Antibody Fv variants against a Methanobrevibacter protein

The surface covered by the binder ran from the target's N-terminal strand and its neighbouring strands, across several loops, to adjoining helices, with many aspartates and glutamates among its nonpolar side chains. The target was a dinitrogenase iron-molybdenum cofactor biosynthesis domain-containing protein from Methanobrevibacter, possibly a single domain of it. All structures and binding outcomes here were computed predictions, not measured results.

Target sequence: MRLAVASSDGKNVNLHFGKAKSIFIFDFDEEGNNKVFVEKRTVEFVLGQKHQWMKTLNTISDCDVVICVQAGFKSKFGIEESGLKLVEDEGPIDEVINRYIEHYKFMRNPL

Starting antibody Fv: VH: QVQLVQSGAEVKKPGSSVKVSCKASGGTFSSNIMHWVRQAPGQGLEWIGMIVLRLGTANYNQKFKGRATITADKSTSTAYMELSSLRSEDTAVYYCARRSSPSSRLFAYWGQGTLVTVSS VL: QIQLTQSPSSLSASVGDRVTITCSASSSVFTLYWYQQKPGKAPKAWIYYTSNLQSGVPSRFSGSGSGTDYTLTISSLQPEDFATYYCQQDFRLPYTFGGGTKVEIK

The predicted pose of the binder on its target:
């Protein structure tokens, strides 16, 4: 499972999806364990180009989940059409990721 | 049943271009992304790039950036891979491929392949 | 990019033999994938996340490894296992494949 995290500083989830210039990539195994930091990716926005959220999406098309503070209506649709799970959350990356991973583990093995 | 059907074999001269098509039909895909992979005769597999079919946004292996163009037709569920400035070393079978699901990340669906021969 | 080196490049074995194929990565990868390819056909998905068998893959196949070193093992080789096997990494773009291991039945 590959998570894309919209972050300006690598410490906090603090970016809107369509404005995210940097994305931090994390991998987990099938069970949601063994977190590995993969890399920081830069999204290159071109002045005057439309649909800047599409550039963000193309940068993470290999990912399974994207975590950002907020996504606009069109980008939510595009994220879903690409097969990614959208998570809208904010705060310290480790805390945000842990909330999602606990949710993921519960969905695999409900009580 | 998911199927990927590619266009037929082509013979090209050096310096020309080729455009291979891949149509998706049947079943439900867990991913809206089409990948392109090639295999030179007697050689291994090489990833060319991928496209989000409904959005038309593509990502390329840097080796092919500037020569490869991956596009999609949303209305026909068809992807295209165009390779320009062909050389003899571009002779290969070209495959389209898709993942079974995000959780497996495995290329589970492959087209039948399109042989492109560049005569030198 | 991450290079994958498969060993051996080819082998011949008898029906019933235990066969081991190795895949070495130029840098640590998180997990590895395996494909089977028969002559004139597209690759088939075989093993995902290092050790999980794709649906329909016989239980005589297994995968293991971590970091840079991974293996595919066939516990008792059968005539239908004649094929070329490729490893693949998806840890970093571009995705890369091993050079393949051709398995021939004596």
């Amino acid at each position: 499972m590959r998570l894309a995290v919209a972050s300006s500083d690598g410490k906090n989830v603090n970016l809107h999806f369509g404005k995210a210039k940097s994305i931090f990539i994390f991998d987990f195994d099938e069970e949601g364990n063994n977190k590995v930091f993969v890399e920081k990716r830069t999204v290159e926005f071109v002045l005057g180009q439309k649909h800047q959220w599409m550039k963000t999406l193309n940068t993470i098309s290999d990912c399974d989940v994207v975590i950002c503070v907020q996504a606009g209506f069109k980008s939510k649709f595009g994220i879903e059409e690409s097969g990614l799970k959208l998570v809208e959350d904010e705060g310290p990356i480790d805390e945000v990721i842990n909330r999602y991973i606990e949710h993921y583990k519960f969905m695999r093995n409900p009580l | 049943q998911v199927q990927l059907v590619q266009s037929g074999a082509e013979v090209k001269k050096p310096g020309s271009s080729v455009k291979v098509s891949c149509k998706a039909s049947g079943g439900t895909f867990s991913s809206n992304i089409m990948h392109w992979v090639r295999q030179a005769p007697g050689q291994g597999l090489e990833w060319i790039g991928m496209i989000v079919l409904r959005l038309g946004t593509a990502n390329y292996n840097q080796k092919f950036k500037g020569r490869a163009t991956i596009t999609a037709d949303k209305s026909t569920s068809t992807a295209y891979m165009e390779l320009s400035s062909l050389r003899s070393e571009d002779t290969a079978v070209y495959y389209c491929a898709r993942r079974s699901s995000p959780s497996s990340r495995l290329f589970a669906y492959w087209g039948q392949g399109t042989l492109v021969t560049v005569s030198s | 990019q991450i290079q994958l080196t498969q060993s051996p490049s080819s082998l011949s074995a008898s029906v019933g033999d235990r066969v081991t194929i190795t895949c070495s990565a130029s840098s640590s990868v998180f997990t590895l994938y395996w494909y089977q390819q028969k002559p004139g056909k597209a690759p088939k998905a075989w093993i995902y996340y290092t050790s999980n068998l794709q649906s329909g893959v016989p239980s005589r196949f297994s995968g293991s490894g971590s970091g840079t070193d991974y293996t595919l093992t066939i516990s008792s080789l059968q005539p239908e296992d004649f094929a070329t096997y490729y490893c693949q990494q998806d840890f970093r773009l571009p995705y890369t494949f091993g050079g393949g291991t051709k398995v021939e039945i004596k």

Binder residues are labelled heavy or light and numbered sequentially along each chain, not by an antibody scheme. A script chose the mutations, and each variant was built on the running best and compared with it.

1. Heavy R105K was paired with light F30L. Heavy R105, in CDR-H3, had formed a salt bridge with target D64 and a hydrogen bond to the target D62 backbone, close to the like charge of target R2. Light F30, in CDR-L1, had rested against target D27, F28, D29, N34 and V36. The variant ranked far lower and was dropped. The model could not place it reliably. Lysine lacks arginine's spread of hydrogen-bond donors and leucine lacks the flat ring, so either change could have been responsible.

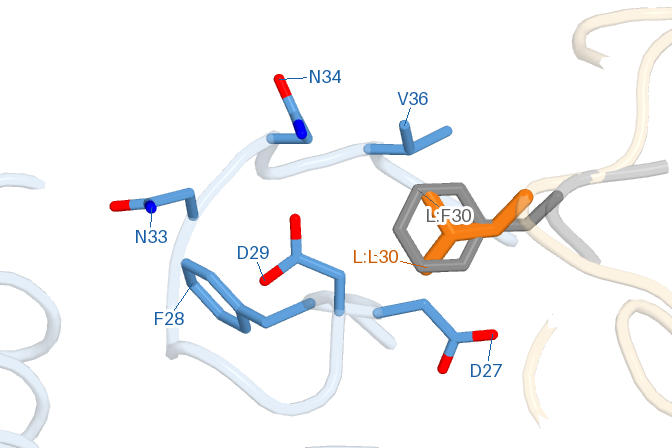
Light F30L near target D27, F28, D29, N34 and V36, with the old side chain gray, the new one orange and target residues blue. Throughout, dashed lines are the polar contacts of just the one model drawn; the text goes by what most predictions agree on, which may be fewer bonds.

2. Heavy M50R and R54L both altered CDR-H2, where M50 had touched target S61 and D62, and R54 had lain against target E81 in a salt bridge. A large predicted loss followed, leaving the start as the running best. No dependable binding geometry emerged. Removing an ion pair may have hurt, as may putting a bulky charge in methionine's place, but the effects were not separated.

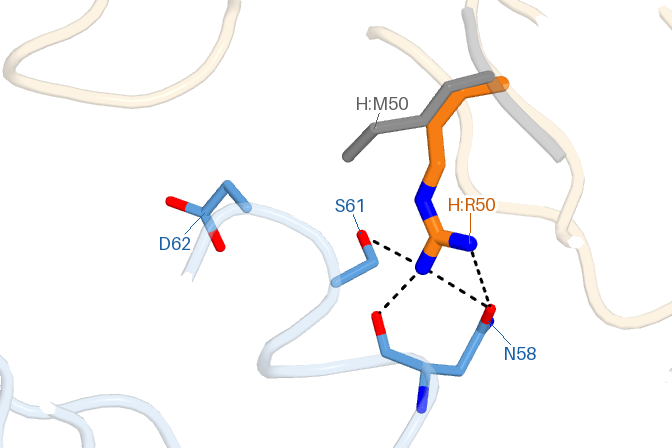
Heavy M50R with target N58, S61 and D62.

3. Light F30D replaced the ring lying across target D27, F28, D29, N34 and V36, while light N52Y replaced a CDR-L2 hydrogen-bond partner of target E30. The pair ranked much lower and was set aside. Its placement was uncertain. Aspartate beside target D27 and D29 could have been repelled, although the larger tyrosine might also have contributed.

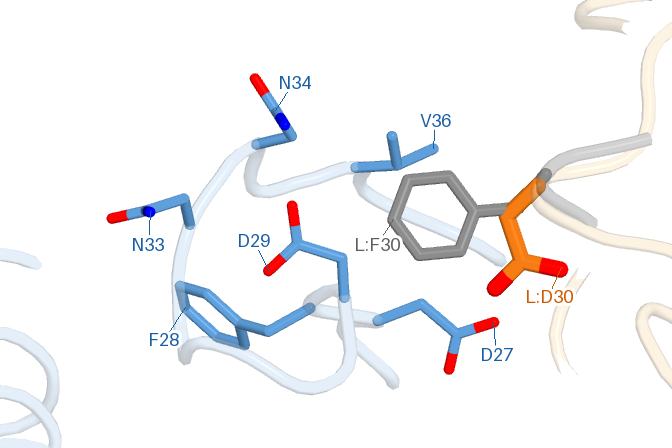
Light F30D, overlaid on the earlier design's pose, near target D27, F28, D29, N34 and V36.

4. Heavy N59Y changed a CDR-H2 residue that had only grazed target N58 and S61. The modelled interface deteriorated sharply, and asparagine stayed. No trustworthy contacts could be read. Tyrosine probably needed more room than the site offered, since faint contact need not mean spare space.

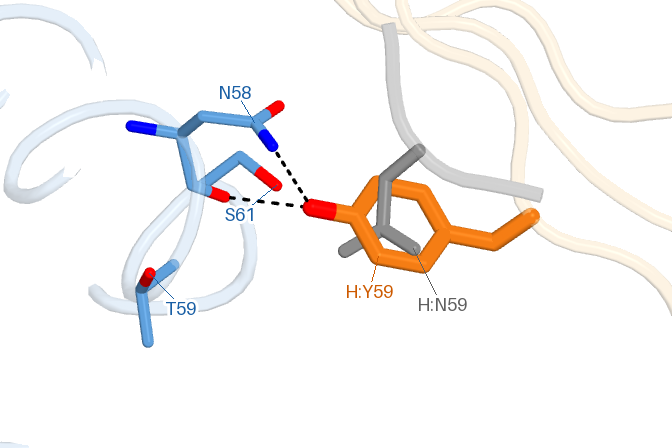
Heavy N59Y beside target N58, T59 and S61.

5. Light F30G removed the side chain that had covered target D27, F28, D29, N34 and V36. The result was a predicted loss, so phenylalanine was retained. The model found no convincing arrangement for the complex. This lone mutation suggested that the ring's broad packing mattered, though glycine could also have loosened the loop.

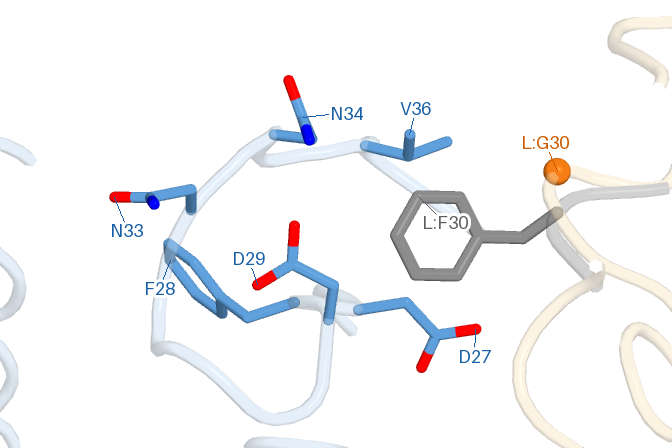
Light F30G with target D27, F28, D29, N34 and V36.

6. Heavy V52I came with light Y49T. The CDR-H2 valine had touched target S82, while the CDR-L2 tyrosine had hydrogen-bonded to the target M1 backbone and leaned on target E30. This variant ranked far lower and was not kept. Its binding mode was unresolved. Threonine was probably too short to reproduce the tyrosine's contacts, but the pairing left isoleucine's effect unknown.

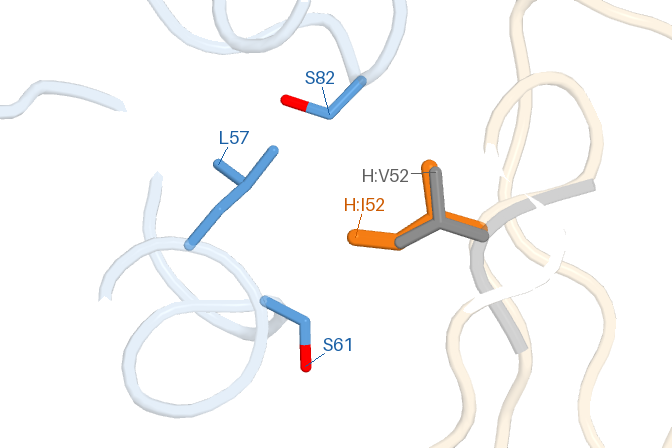
Heavy V52I among target L57, S61 and S82.

7. Heavy I33Q put an amide in CDR-H1 where isoleucine had sat against target S61. The predicted loss was large, and the running best was unchanged. With no reliable complex to inspect, one plausible reason was that a flexible polar group fitted poorly in a space suited to a branched hydrocarbon.

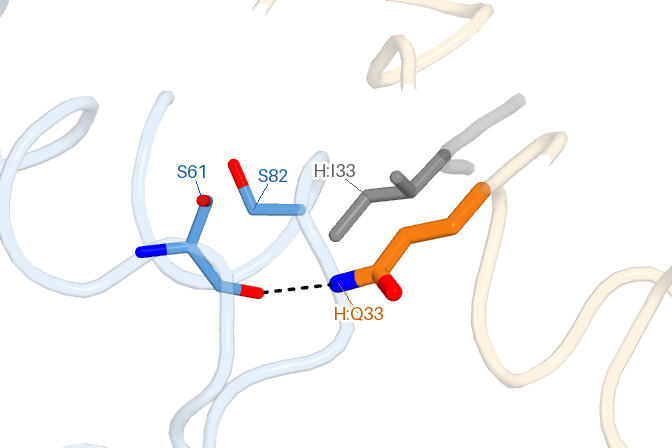
Heavy I33Q near target S61 and S82.

8. Light N52K exchanged the asparagine that had hydrogen-bonded to target E30. The modelled interface improved, and this variant became the running best. The lysine lay along target E30 and formed salt bridges with both E30 and E31. Its reach and positive charge appeared to suit this acidic loop better than a short neutral amide.

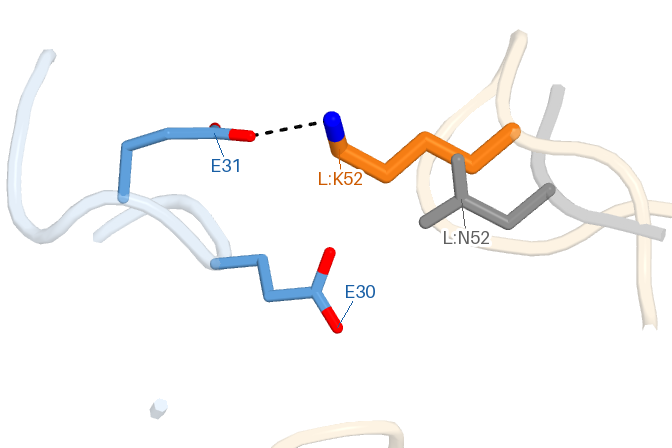
Light N52K beside target E30 and E31.

9. Heavy S103F enlarged a CDR-H3 residue that had made no consistent contact with the target. The ranking was essentially unchanged, and the mutation was not carried forward. The phenylalanine reached target M1 and D64. Any benefit from that packing may have been offset by covering a charged carboxylate.

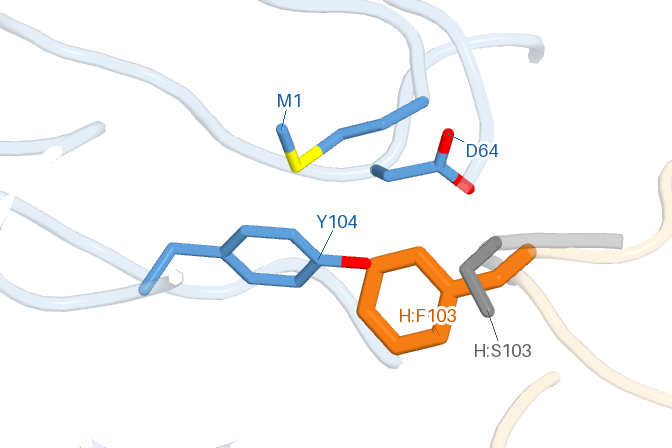
Heavy S103F with target M1, D64 and Y104.

10. Heavy A58L lengthened a CDR-H2 residue that, in the running best, had only brushed target N58. It ranked far lower, so alanine remained. The binder could no longer be positioned with confidence. The old contact explained little, though leucine's bulk might have distorted the loop.

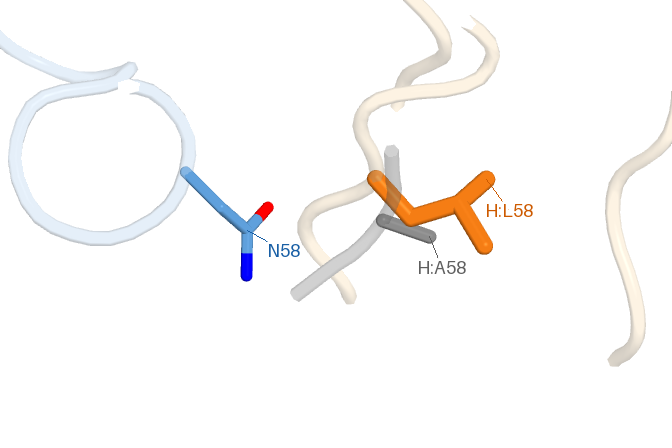
Heavy A58L next to target N58.

11. Heavy R54F, heavy S103D and light F30V were made together. The arginine had paired with target E81, the serine had lacked a steady partner, and the phenylalanine had spanned target D27, F28, D29, N34 and V36. The modelled interface deteriorated, and none was kept. Heavy F54 met target F77, G78 and E81 without a salt bridge, heavy D103 skimmed target Y104 and R108, and light V30 held only target V36. Elsewhere, heavy M50 left target S61 and D62, heavy L55 moved from target G78 to M54, heavy I33 gained contact with target S61, and heavy T57 hydrogen-bonded to target N58. The lost ion pair and reduced packing were plausible causes, but no single mutation could be blamed.

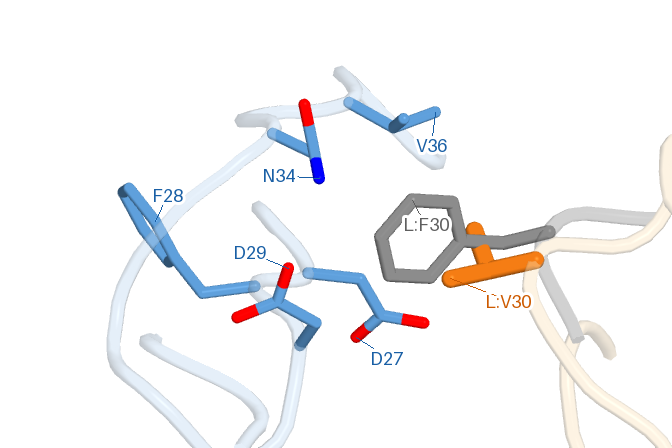
Light F30V near target D27, F28, D29, N34 and V36.

12. Heavy R99H altered a CDR-H3 arginine in marginal contact with target D62 and D64. A predicted loss left the running best in place. Histidine made no lasting target contact. Heavy R105 gained a salt bridge with target D27 but lost its bond to the target D62 backbone, light Y49 lost its bond to target M1, and light K52 lost its bridge to target E31. The arginine may have supplied useful charge near the acidic loop while keeping its neighbours aligned.

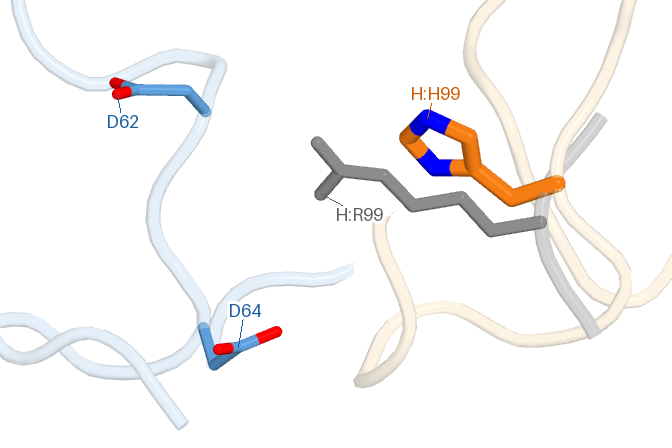
Heavy R99H with target D62 and D64.

13. Heavy N32K changed a CDR-H1 residue that, by then, had only slight contact with target E81. The variant ranked higher and became the running best. Lysine formed a salt bridge with target E81, hydrogen-bonded to the target E80 backbone and lay across target E81, S82 and G83, while heavy T57 stopped packing against target N58. A long cation probably suited this helix end, with its glutamates and exposed carbonyls.

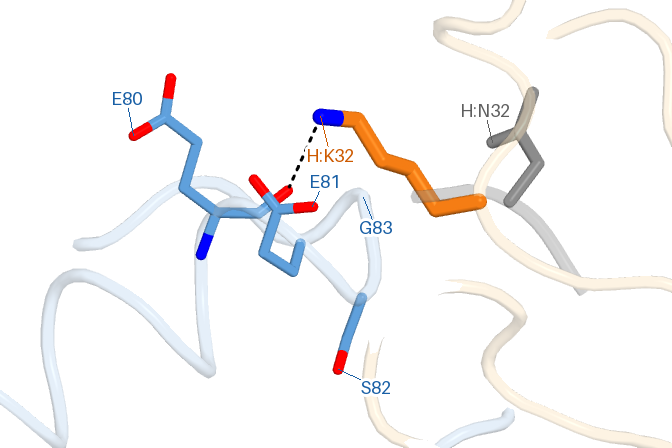
Heavy N32K beside target E80, E81, S82 and G83.

14. Heavy K32H and L55Y replaced the lysine engaging target E80 through G83 and a CDR-H2 leucine resting on target G78 and E81. The predicted loss was large, and both were discarded. No credible placement was obtained. Histidine, shorter and mostly neutral, may have forfeited the lysine's interactions, and tyrosine may have crowded the helix.

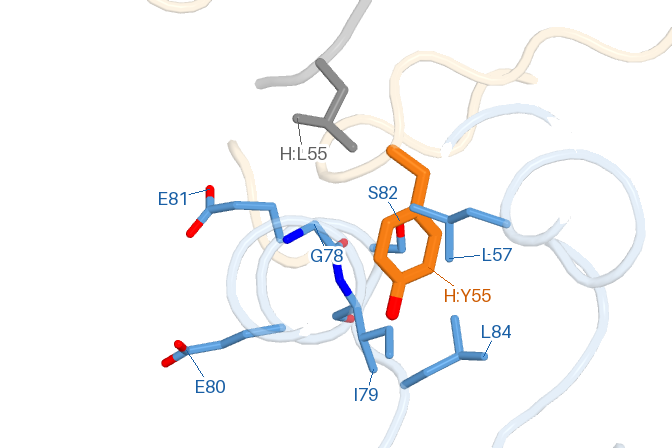
Heavy L55Y, overlaid on the earlier design's pose, near target L57, G78, E81 and S82.

15. Heavy V52I was combined with light R92H. The valine had contacted target S82, and the CDR-L3 arginine had made a salt bridge with target E39 and a hydrogen bond to the target V38 backbone. The pair gave a predicted gain, and both were carried forward. Heavy I52 touched target S61 as well as S82, while light H92 traded the polar bonds for packing against target V38 and E39. Closer fit at either site could have explained the gain. Since isoleucine was tolerated here, light Y49T became the likelier cause of the loss in variant 6, although the backgrounds differed.

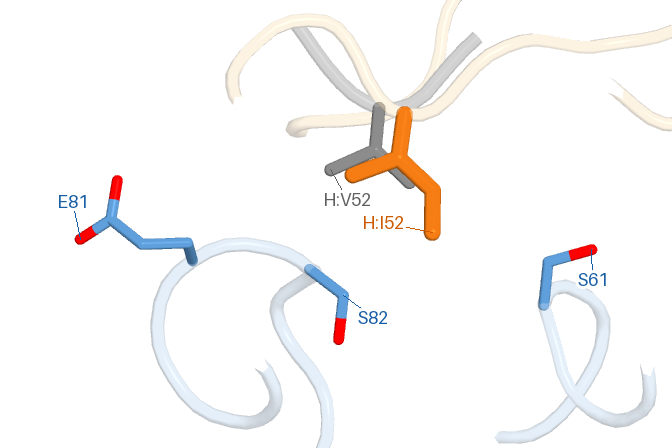
Heavy V52I with target S61, E81 and S82.

16. Heavy R105I removed the arginine that had bridged to target D64 and bonded to the target D62 backbone, near target R2. The modelled interface deteriorated severely, and arginine was kept. The new contacts could not be established. The arginine's polar bonds apparently outweighed any repulsion from target R2, a reading also consistent with variant 1.

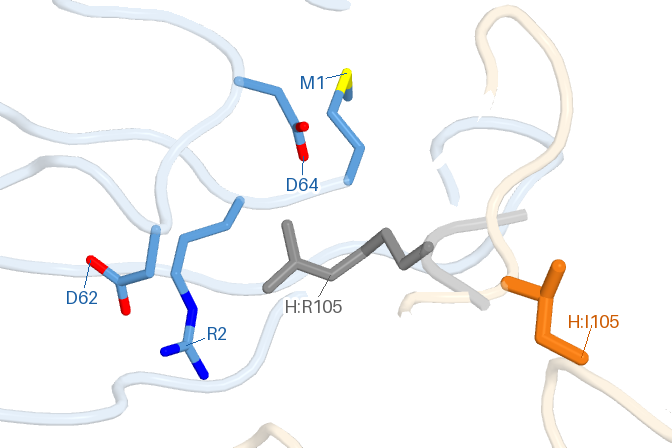
Heavy R105I, overlaid on the earlier design's pose, among target M1, R2, D62 and D64.

17. Heavy T57L, A58S and S103F were introduced together. In CDR-H2, the threonine and the alanine's backbone had each hydrogen-bonded to target N58, while heavy S103 had scarcely reached target E30. The variant ranked higher and became the running best. Heavy L57 settled against target M54 and N58, heavy S58 preserved the backbone bond, and heavy F103 contacted target M1 and D64. Leucine against methionine offered a plausible hydrophobic benefit. Heavy S103F alone had been neutral earlier, which pointed toward CDR-H2 or a combined effect without isolating either.

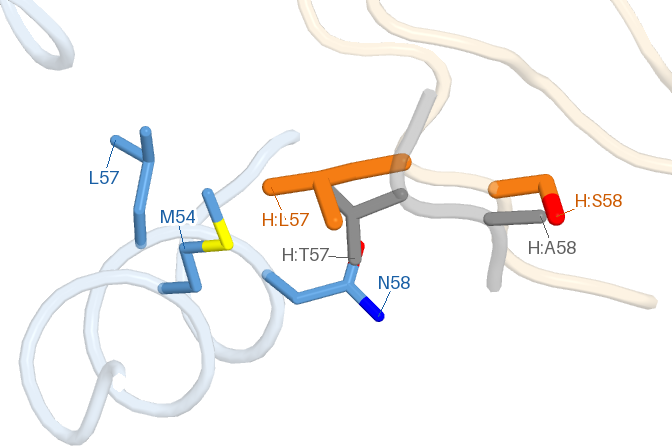
Heavy T57L and A58S beside target M54, L57 and N58.

Variant 17 was the overall best, ranking far higher than the start with a confidently predicted interface. It carried heavy N32K, V52I, T57L, A58S and S103F, and light N52K and R92H.

Final design: VH: QVQLVQSGAEVKKPGSSVKVSCKASGGTFSSKIMHWVRQAPGQGLEWIGMIILRLGLSNYNQKFKGRATITADKSTSTAYMELSSLRSEDTAVYYCARRSSPFSRLFAYWGQGTLVTVSS VL: QIQLTQSPSSLSASVGDRVTITCSASSSVFTLYWYQQKPGKAPKAWIYYTSKLQSGVPSRFSGSGSGTDYTLTISSLQPEDFATYYCQQDFHLPYTFGGGTKVEIK

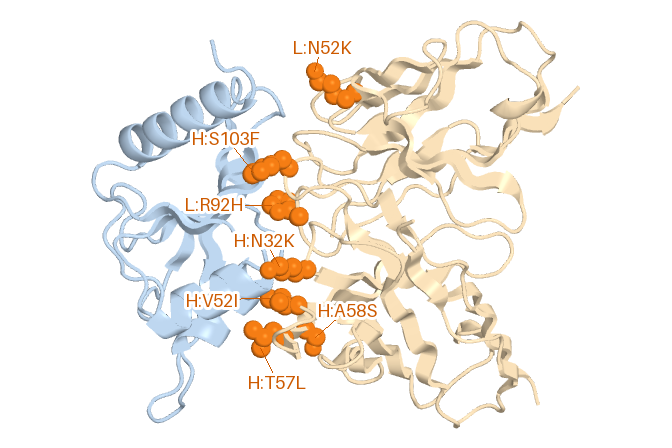
The whole final complex, with the target pale blue, the binder pale orange and side chains that differ from the start as orange spheres.

The predictions favored long positive side chains facing the target's acidic patches. The clearest cases were lysine at light 52 for target E30 and E31, arginines at heavy 105 and 99 near target D62 and D64, and lysine at heavy 32 by the helix end. In the final model that lysine kept its backbone bond and packing, while heavy R54 supplied the salt bridge to target E81.

They also favored fitted packing around those charges: phenylalanine at light 30 over the target patch around D27 and V36, and isoleucine at heavy 33. Support for light Y49 and H92 and for heavy M50, I52, R54, L55 and L57 came only from combined mutations, and heavy F103 showed no benefit alone. Light D90 and F91 held target R2 through their backbones but were never varied.

The predictions disfavored bulky side chains at heavy 58 and 59, where a small residue and an asparagine hydrogen-bonded to target N58. They also argued against glutamine at heavy 33, removing the ring at light 30 and replacing either arginine tested in CDR-H3. Positive charge was no general remedy, as the variant containing heavy M50R suggested, and its predicted gains came where lysine replaced an asparagine within reach of a target glutamate.